The target was a BNR/Asp-box repeat protein from Bacteroidales, possibly a single domain of it: MPQLVTCGSEFLRINAQKNSIEYSSNGGRTWHNRFCMSSVGTFRDLLVMGADLFAATSKGLYWSRNGGATWVTRYNNSAVGEFQTLATDGAVLLAGTSKGLFASRNQGMTWERRR

The starting design was a 75-residue minibinder: SNRLTPSERTMLRNYIRNRRREFREMVRELLRNLREGGYSPEERRRKLAELLDQIEREREAIRMLEDFLRESERD

Computed backbone of the complex, before any changes:
């Protein structure tokens, strides 16, 4: 599970032991907490898509428009399985899940199986 | 069967390449800061252990994406 991404001028990382999102504005020299509430489940992957940030979690796909400071459910239907990893080209979102590979053309709102 | 389209396979391949490149760039910066940061030996050891864990987790994530890509490219 990727634990480190670039978002704007910041590095963001998942702190797996605290289950938190942390940020650094100085190349990883110091890290500060950005989000640590368990309401979204366990973070598994982060994906930057333009100004948007997506998180694969144990409770579904979450979305943030403010660098991970707040998260909103984007998809939590168990039909696609548990989200594990994410990929994108800026338009299409792919998800590797416990049930296979799925694609979304509307920013994670609906998903079609690929495998 | 529902396989990745040719354009989706190309997209996934490009994403993996770009993700590897971006991660390498971040690791280079993190290592530079670790070397130049004036940390005690114990602090440096702890930060290096954190970085090595991040590298291993990234390798696992990339492997998962590569497995999906390989299966979609099956002859």
């Amino acid at each position: 599970m990727p634990q480190l991404v670039t978002c704007g001028s910041e590095f963001l990382r998942i702190n797996a032991q605290k289950n938190s999102i942390e940020y650094s504005s100085n190349g990883g020299r110091t890290w500060h907490n950005r989000f640590c509430m368990s309401s979204v489940g366990t973070f598994r992957d982060l994906l930057v898509m333009g100004a948007d940030l997506f998180a694969a979690t144990s409770k579904g796909l979450y979305w943030s428009r403010n660098g991970g400071a707040t998260w909103v459910t984007r998809y939590n239907n168990s039909a696609v399985g548990e989200f594990q990893t994410l990929a994108t080209d800026g338009a299409v979102l792919l998800a590797g899940t416990s049930k296979g590979l799925f694609a979304s053309r509307n920013q994670g709102m609906t998903w079609e199986r690929r495998r | 069967s529902n396989r990745l389209t040719p354009s989706e396979r190309t997209m996934l391949r490009n994403y993996i390449r770009n993700r590897r490149r971006e991660f390498r760039e971040m690791v280079r910066e993190l290592l530079r800061n670790l070397r130049e940061g004036g940390y005690s030996p114990e602090e440096r050891r702890r930060k290096l252990a954190e970085l090595l864990d991040q590298i291993e987790r990234e390798r696992e994530a990339i492997r998962m994406l590569e497995d999906f890509l390989r299966e979609s490219e099956r002859d």

The binder laid two helices across a site made mostly of β-strands. Hydrophobic target residues, including L4, F11, L47, A87, L94 and L101, lay among charged ones such as R13, D45, D89 and R114. All structures and effects on binding described here came from computation, not experiment.

## Candidate 1

L30H in helix 1, with A61K and L65E in helix 2, was expected to reduce affinity sharply. Binder L30 had rested against target F11 and G28, and L65 against target T85, while A61 made little contact. All three became polar or charged, and no reliable bound arrangement emerged.

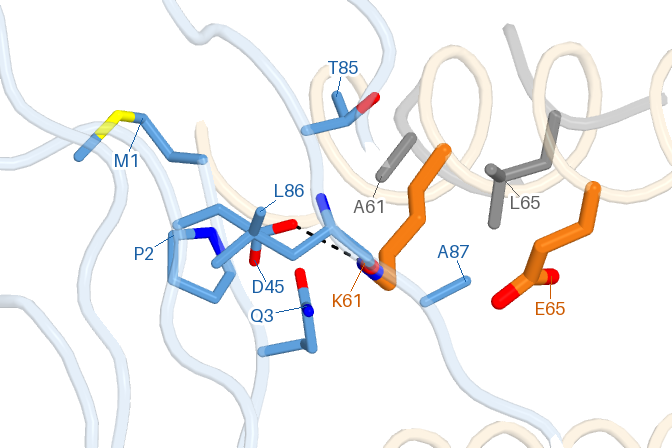
A61K and L65E near target M1, T85 and L86, with old side chains gray, new ones orange and target residues blue. Each close-up shows one of several predicted models, with close polar atoms joined by dashes; the text counts only contacts that most of the models share.

## Candidate 2

L30N, E50V, R57Q and E58Y ranked far below the start. Besides making position 30 polar, they removed the acid that paired with target R13 and shortened the side chain lying against target M1. The model could not place this binder confidently, so the cause remained unresolved.

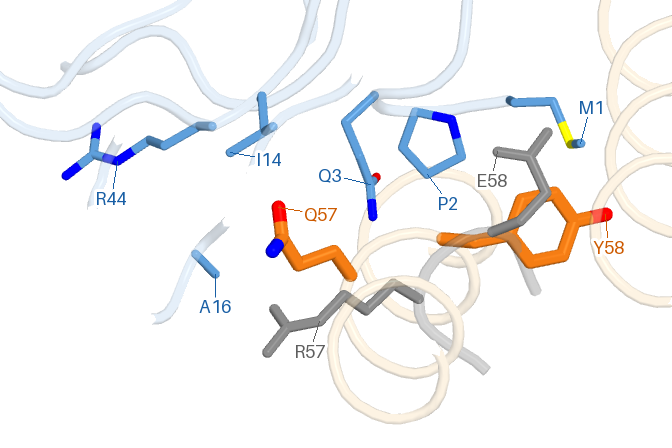
R57Q and E58Y near target M1, P2 and Q3.

## Candidate 3

With L30K, L65I and E71L, the binder was much less likely to bind, by the model. Lysine brought a charge to the position beside target F11, and L71 could not form the old salt bridge to target R115. Every candidate so far had put a polar residue at 30 and lacked a dependable pose, which suggested a need for nonpolar packing there.

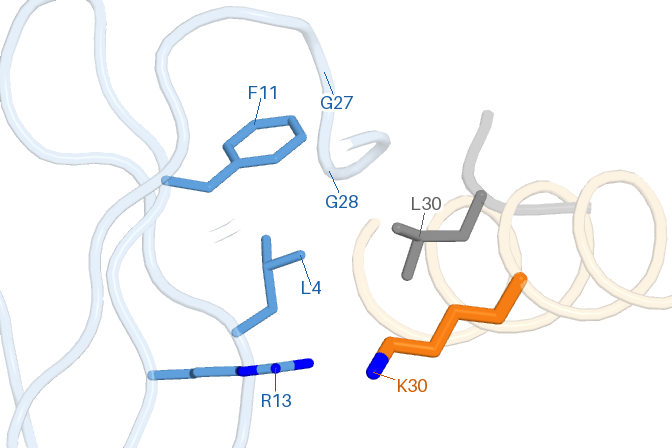
L30K near target F11, G27 and G28.

## Candidate 4

R3I, R19Y and K47M also ranked far lower. Positions 3 and 47 only grazed the target before and after. In helix 1, Y19 hydrogen-bonded to target Q3 and the L4 backbone but gave up arginine's salt bridge to target D45, plausibly a poor exchange.

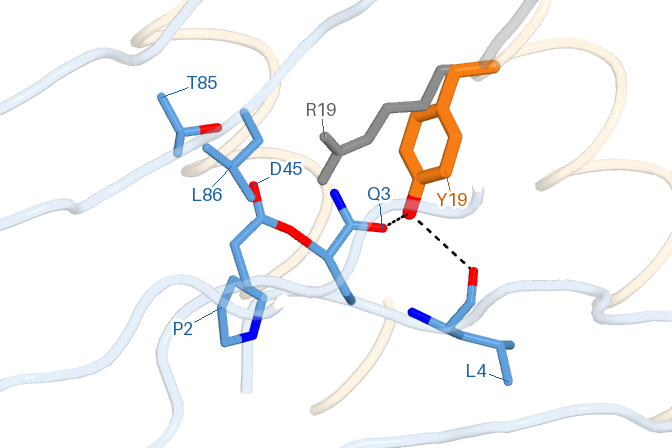
R19Y near target Q3, L4 and D45.

## Candidate 5

N2D and L4M in the N-terminal loop, with E29I in helix 1, were expected to enhance affinity and gave the best design so far. D2 loosened its hold on target R113–R115, M4 kept target L101 and R114 but left L94, and I29 still lay against target G27. Binder Y15 gained packing and a backbone hydrogen bond at target L86, while E8 lost its salt bridge to target R105. These mixed changes did not clearly explain the gain.

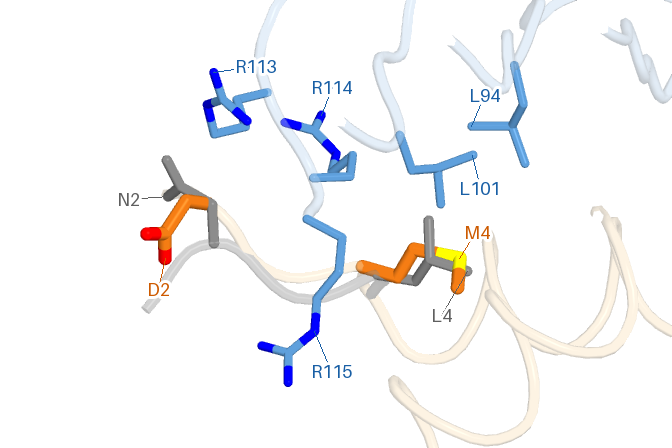
L4M and N2D near target L101, R113 and R114.

## Candidate 6

D2W, M11R and D75Y ranked far below the best design so far. W2 settled against target R113 and R114, and position 75 stayed off the interface. In helix 1, M11 had covered target T88, D89, V92 and L94, whereas R11 held only D89. Its new salt bridge apparently could not replace that largely nonpolar contact.

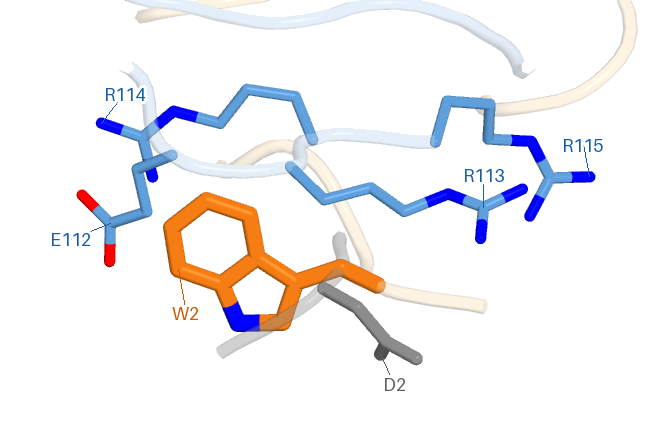
D2W near target R113 and R114.

## Candidate 7

R3E, R19K and L30V were expected to reduce affinity. Position 3 remained marginal, and V30 leaned on target F11 instead of G28. K19 kept a positive charge yet lost both the hydrogen bond to target Q3 and the salt bridge to D45, suggesting that arginine's reach and forked tip mattered.

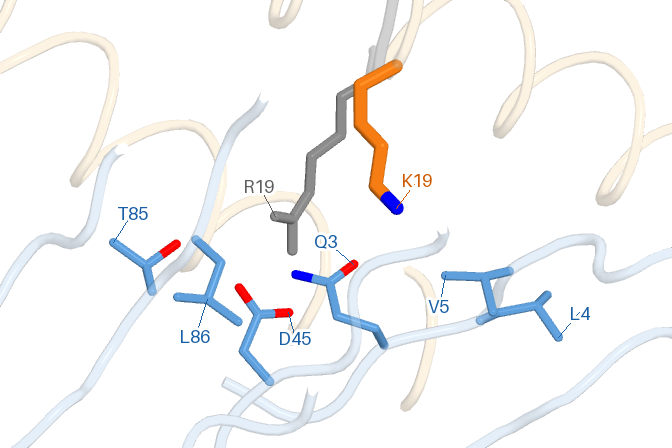
R19K near target Q3, L4 and D45.

## Candidate 8

A large drop in rank followed E8Q, Q54E and L65I. Neutral Q8, early in helix 1, could not maintain the salt bridge to target R114. In helix 2, E54 and I65 lost their packing on target P2 and T85, respectively. Each mutation was modest chemically, yet each loosened a contact.

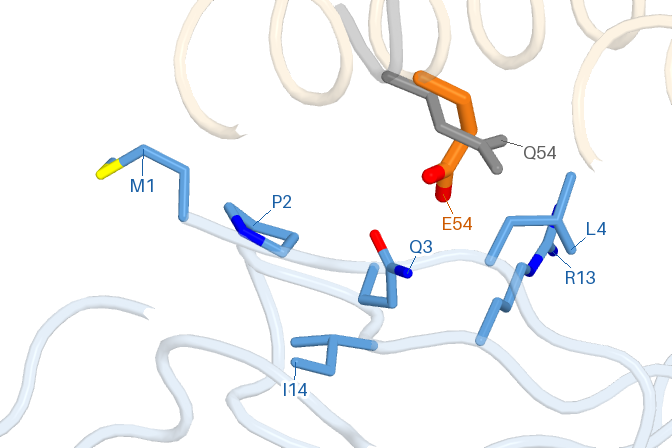
Q54E near target P2, Q3 and R13.

## Candidate 9

M64D, F68K and D75E made the binder far less likely to bind, by the model. The short aspartate withdrew from target Q84 and T85, and position 75 remained free. Late in helix 2, F68 had lain over target G96, G100 and L101, and K68 lost G100. Glycines leave backbone exposed, which probably suited a flat ring better than a charged chain.

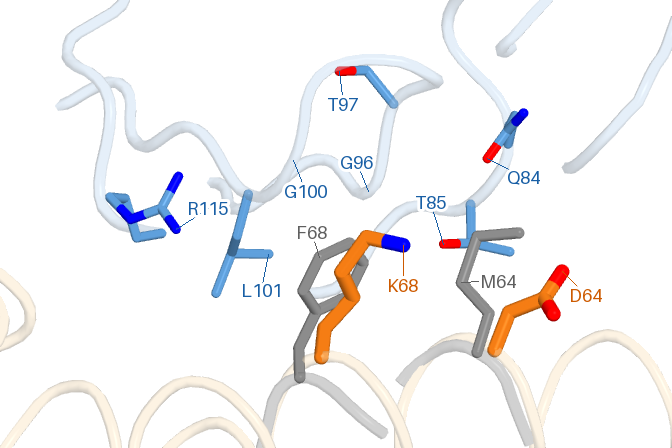
F68K and M64D near target Q84, T85, G96 and L101.

## Candidate 10

E8H, Y15F, F68Y and E71D ranked lower. H8 touched target R114 without a salt bridge, and F15 kept its packing but lacked the hydroxyl that had bonded to the target L86 backbone. Y68 added a hydrogen bond to the target T97 backbone, while position 71 stayed marginal. The lost polar contacts may have outweighed that addition.

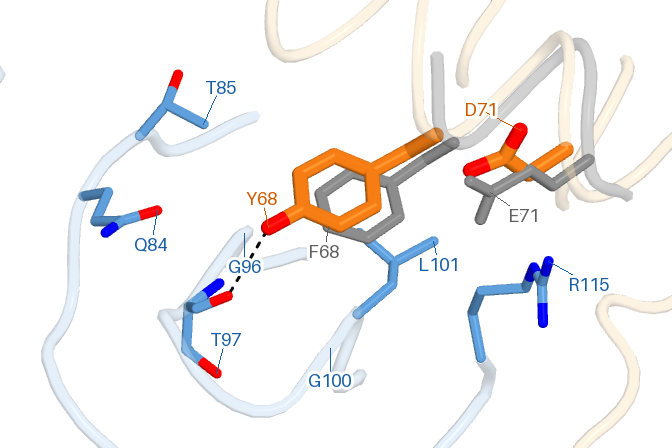
F68Y and E71D near target G96, T97 and R115.

## Candidate 11

M11L, K47R and M64Q were expected to enhance affinity, and all were carried forward. L11 kept methionine's contacts and added target A87. In helix 2, R47 reached the backbone of target R29, which lysine had only brushed, and Q64 hydrogen-bonded to target Q84 and T85. Each change seemed to suit its surroundings, though none was tested alone.

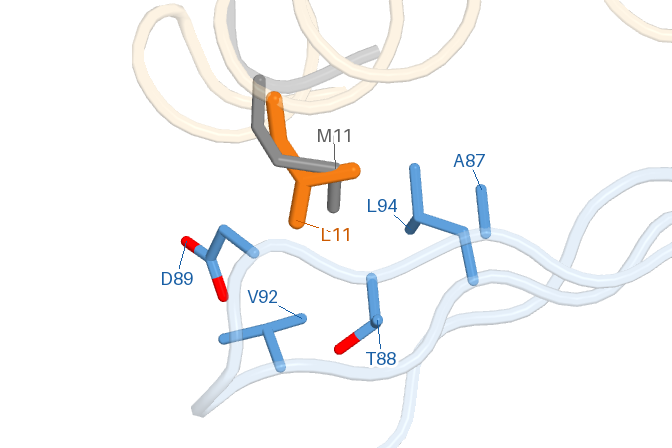
M11L near target A87, T88, V92 and L94.

## Candidate 12

L12F, R57N, E58Y and A61L fell far below the best design so far in rank. F12 spread from target L94 onto A87, T88 and V92, just as binder L11 lost those residues, which suggested crowding between neighbors. N57 bonded to the target P2 backbone, Y58 found no steady partner, and position 61 shifted from target M1 to T85.

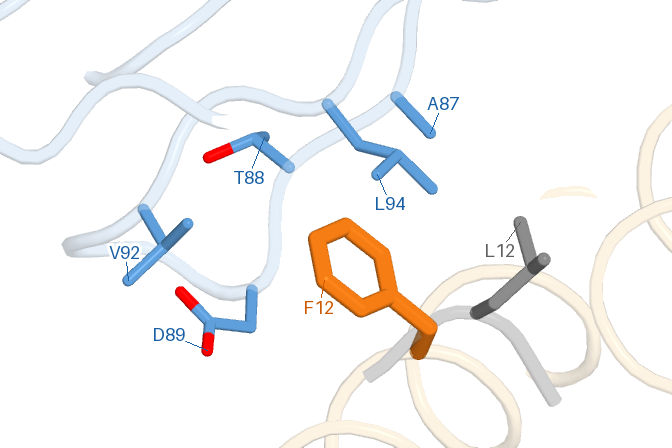
L12F near target A87, T88, V92 and L94.

## Candidate 13

For E8R, L11E and Y15R, all in helix 1, the expected loss of affinity was large, and no trustworthy complex was predicted. R8 would have faced the like charge of target R114. E11 and R15 would have put charges onto the nonpolar surface formed by target L47, A87, V92 and L94.

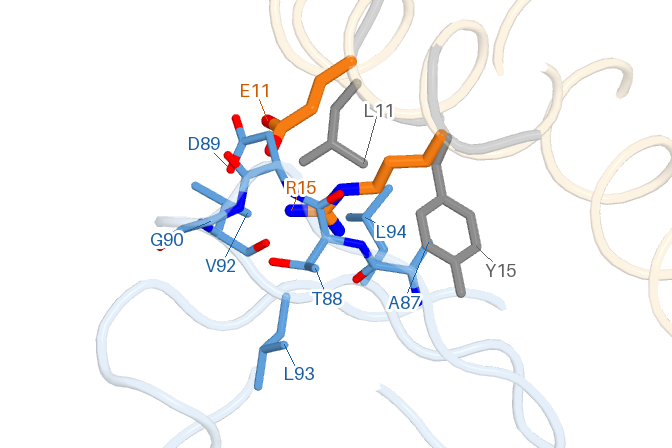
L11E and Y15R, laid onto the earlier design's pose, near target A87, D89 and L94.

## Candidate 14

R19H, A61Y and Q64Y left the binder much less likely to bind, by the model. H19 lost the salt bridge to target D45, and Y64 lost the hydrogen bonds to target Q84 and T85. Y61 reached target Q3, L86 and A87, but binder L11 lost A87 and T88, so the added bulk may have shifted the helices.

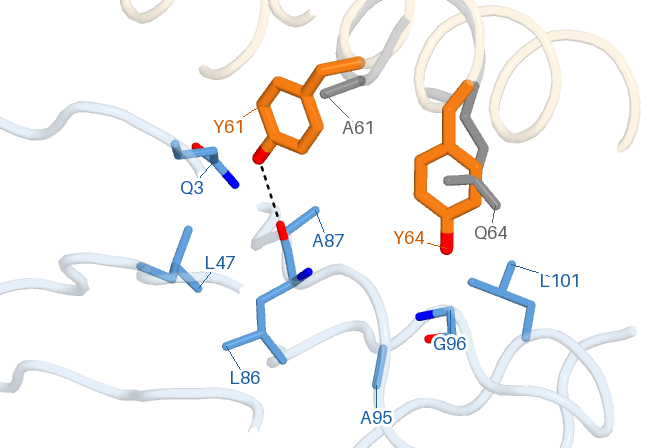
Q64Y and A61Y near target Q3, L86 and A87, with the old binder laid onto the new pose.

## Candidate 15

M4Q, R47E and R57T ranked lower. Polar Q4 let go of target L101, and E47 could not donate arginine's hydrogen bond to the target R29 backbone. T57 still touched target M1, but binder E50 lost its salt bridge to target R13. Any of these losses could have contributed.

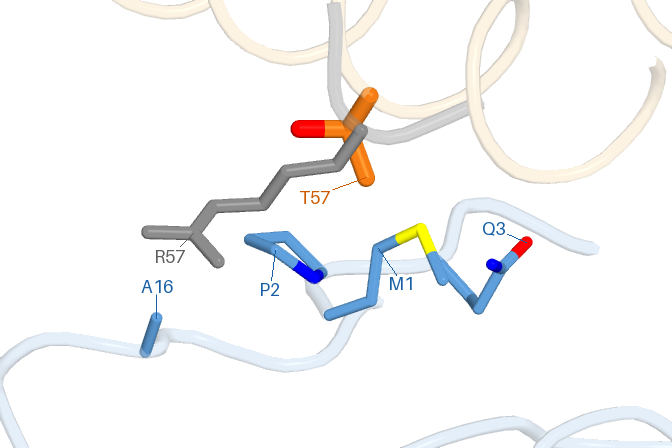
R57T near target M1 and P2.

## Candidate 16

D2E, E25R, M26I and Q54H were expected to enhance affinity, making this the best design so far. E2 restored a backbone hydrogen bond with target R115. In helix 1, R25 reached target T6 from a previously idle position, and I26 preserved the packing on target L4, V5 and F11. In helix 2, H54 settled against target L4 and R13, which glutamine had only skimmed. The gain probably came from adding contacts around an intact hydrophobic patch.

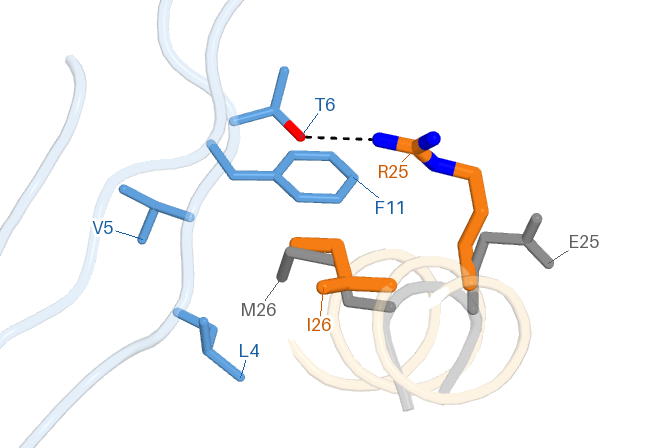
M26I and E25R near target L4, V5, T6 and F11.

## Candidate 17

R3D, E8T, R19Y and F68S ranked far lower. Position 3 stayed peripheral, while T8 and Y19 still touched the target but forfeited the salt bridges to its R114 and D45. Little S68 made a backbone hydrogen bond to target R115 but uncovered G96, G100 and L101, a likely further cost.

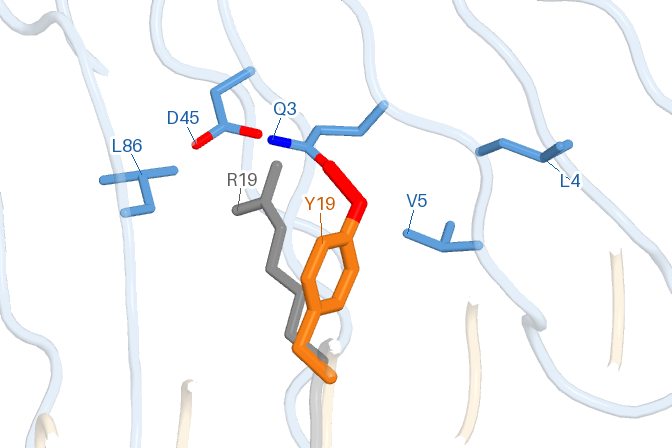
R19Y near target Q3 and D45.

## Candidate 18

N33V, Y39F and D67R left expected affinity about unchanged and were not kept. Late in helix 1, V33 traded a hydrogen bond to the target G27 backbone for packing on target R29. Loop position 39 still only grazed that arginine, and position 67 had no steady contact, so these edge positions appeared tolerant.

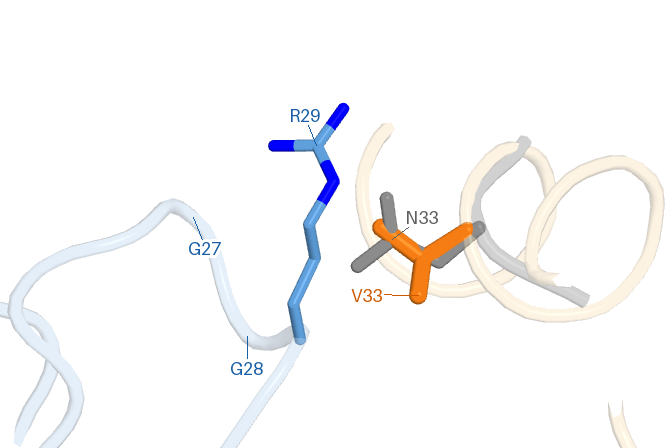
N33V near target G27, G28 and R29.

## The resulting design

The best design overall was candidate 16, which also carried the mutations of candidates 5 and 11. It ranked far above the start, with a confidently predicted interface: SERMTPSERTLLRNYIRNRRREFRRIVRILLRNLREGGYSPEERRRRLAELLDHIEREREAIRQLEDFLRESERD

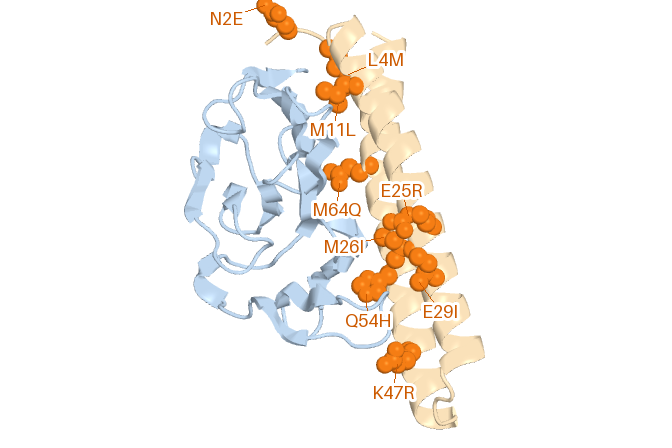
The final complex, with the target pale blue, the binder pale orange and side chains that differ from the start as orange spheres.

Because mutations always came in groups, the preferences at single positions remained inferences. The predictions favored a hydrophobic face on binder helix 1: leucine at 11 and 12 over target L94 and its neighbors, tyrosine at 15 against target L47, L86 and A87, and nonpolar residues at 23, 26 and 30 around target L4, F11 and G28. Binder M4 and F68 covered target L101, with the ring also lying over G96 and G100.

Around this face, the predictions favored binder E8 opposite target R114, R19 opposite target D45, and E50 opposite target R13. The higher-ranked designs added hydrogen bonds from binder R25, R47 and Q64, and packing from H54. They argued against charges at binder positions 11, 15 and 68, polar residues at 30, extra bulk at 12 and 61, and replacing E8 or R19, even with a similar side chain.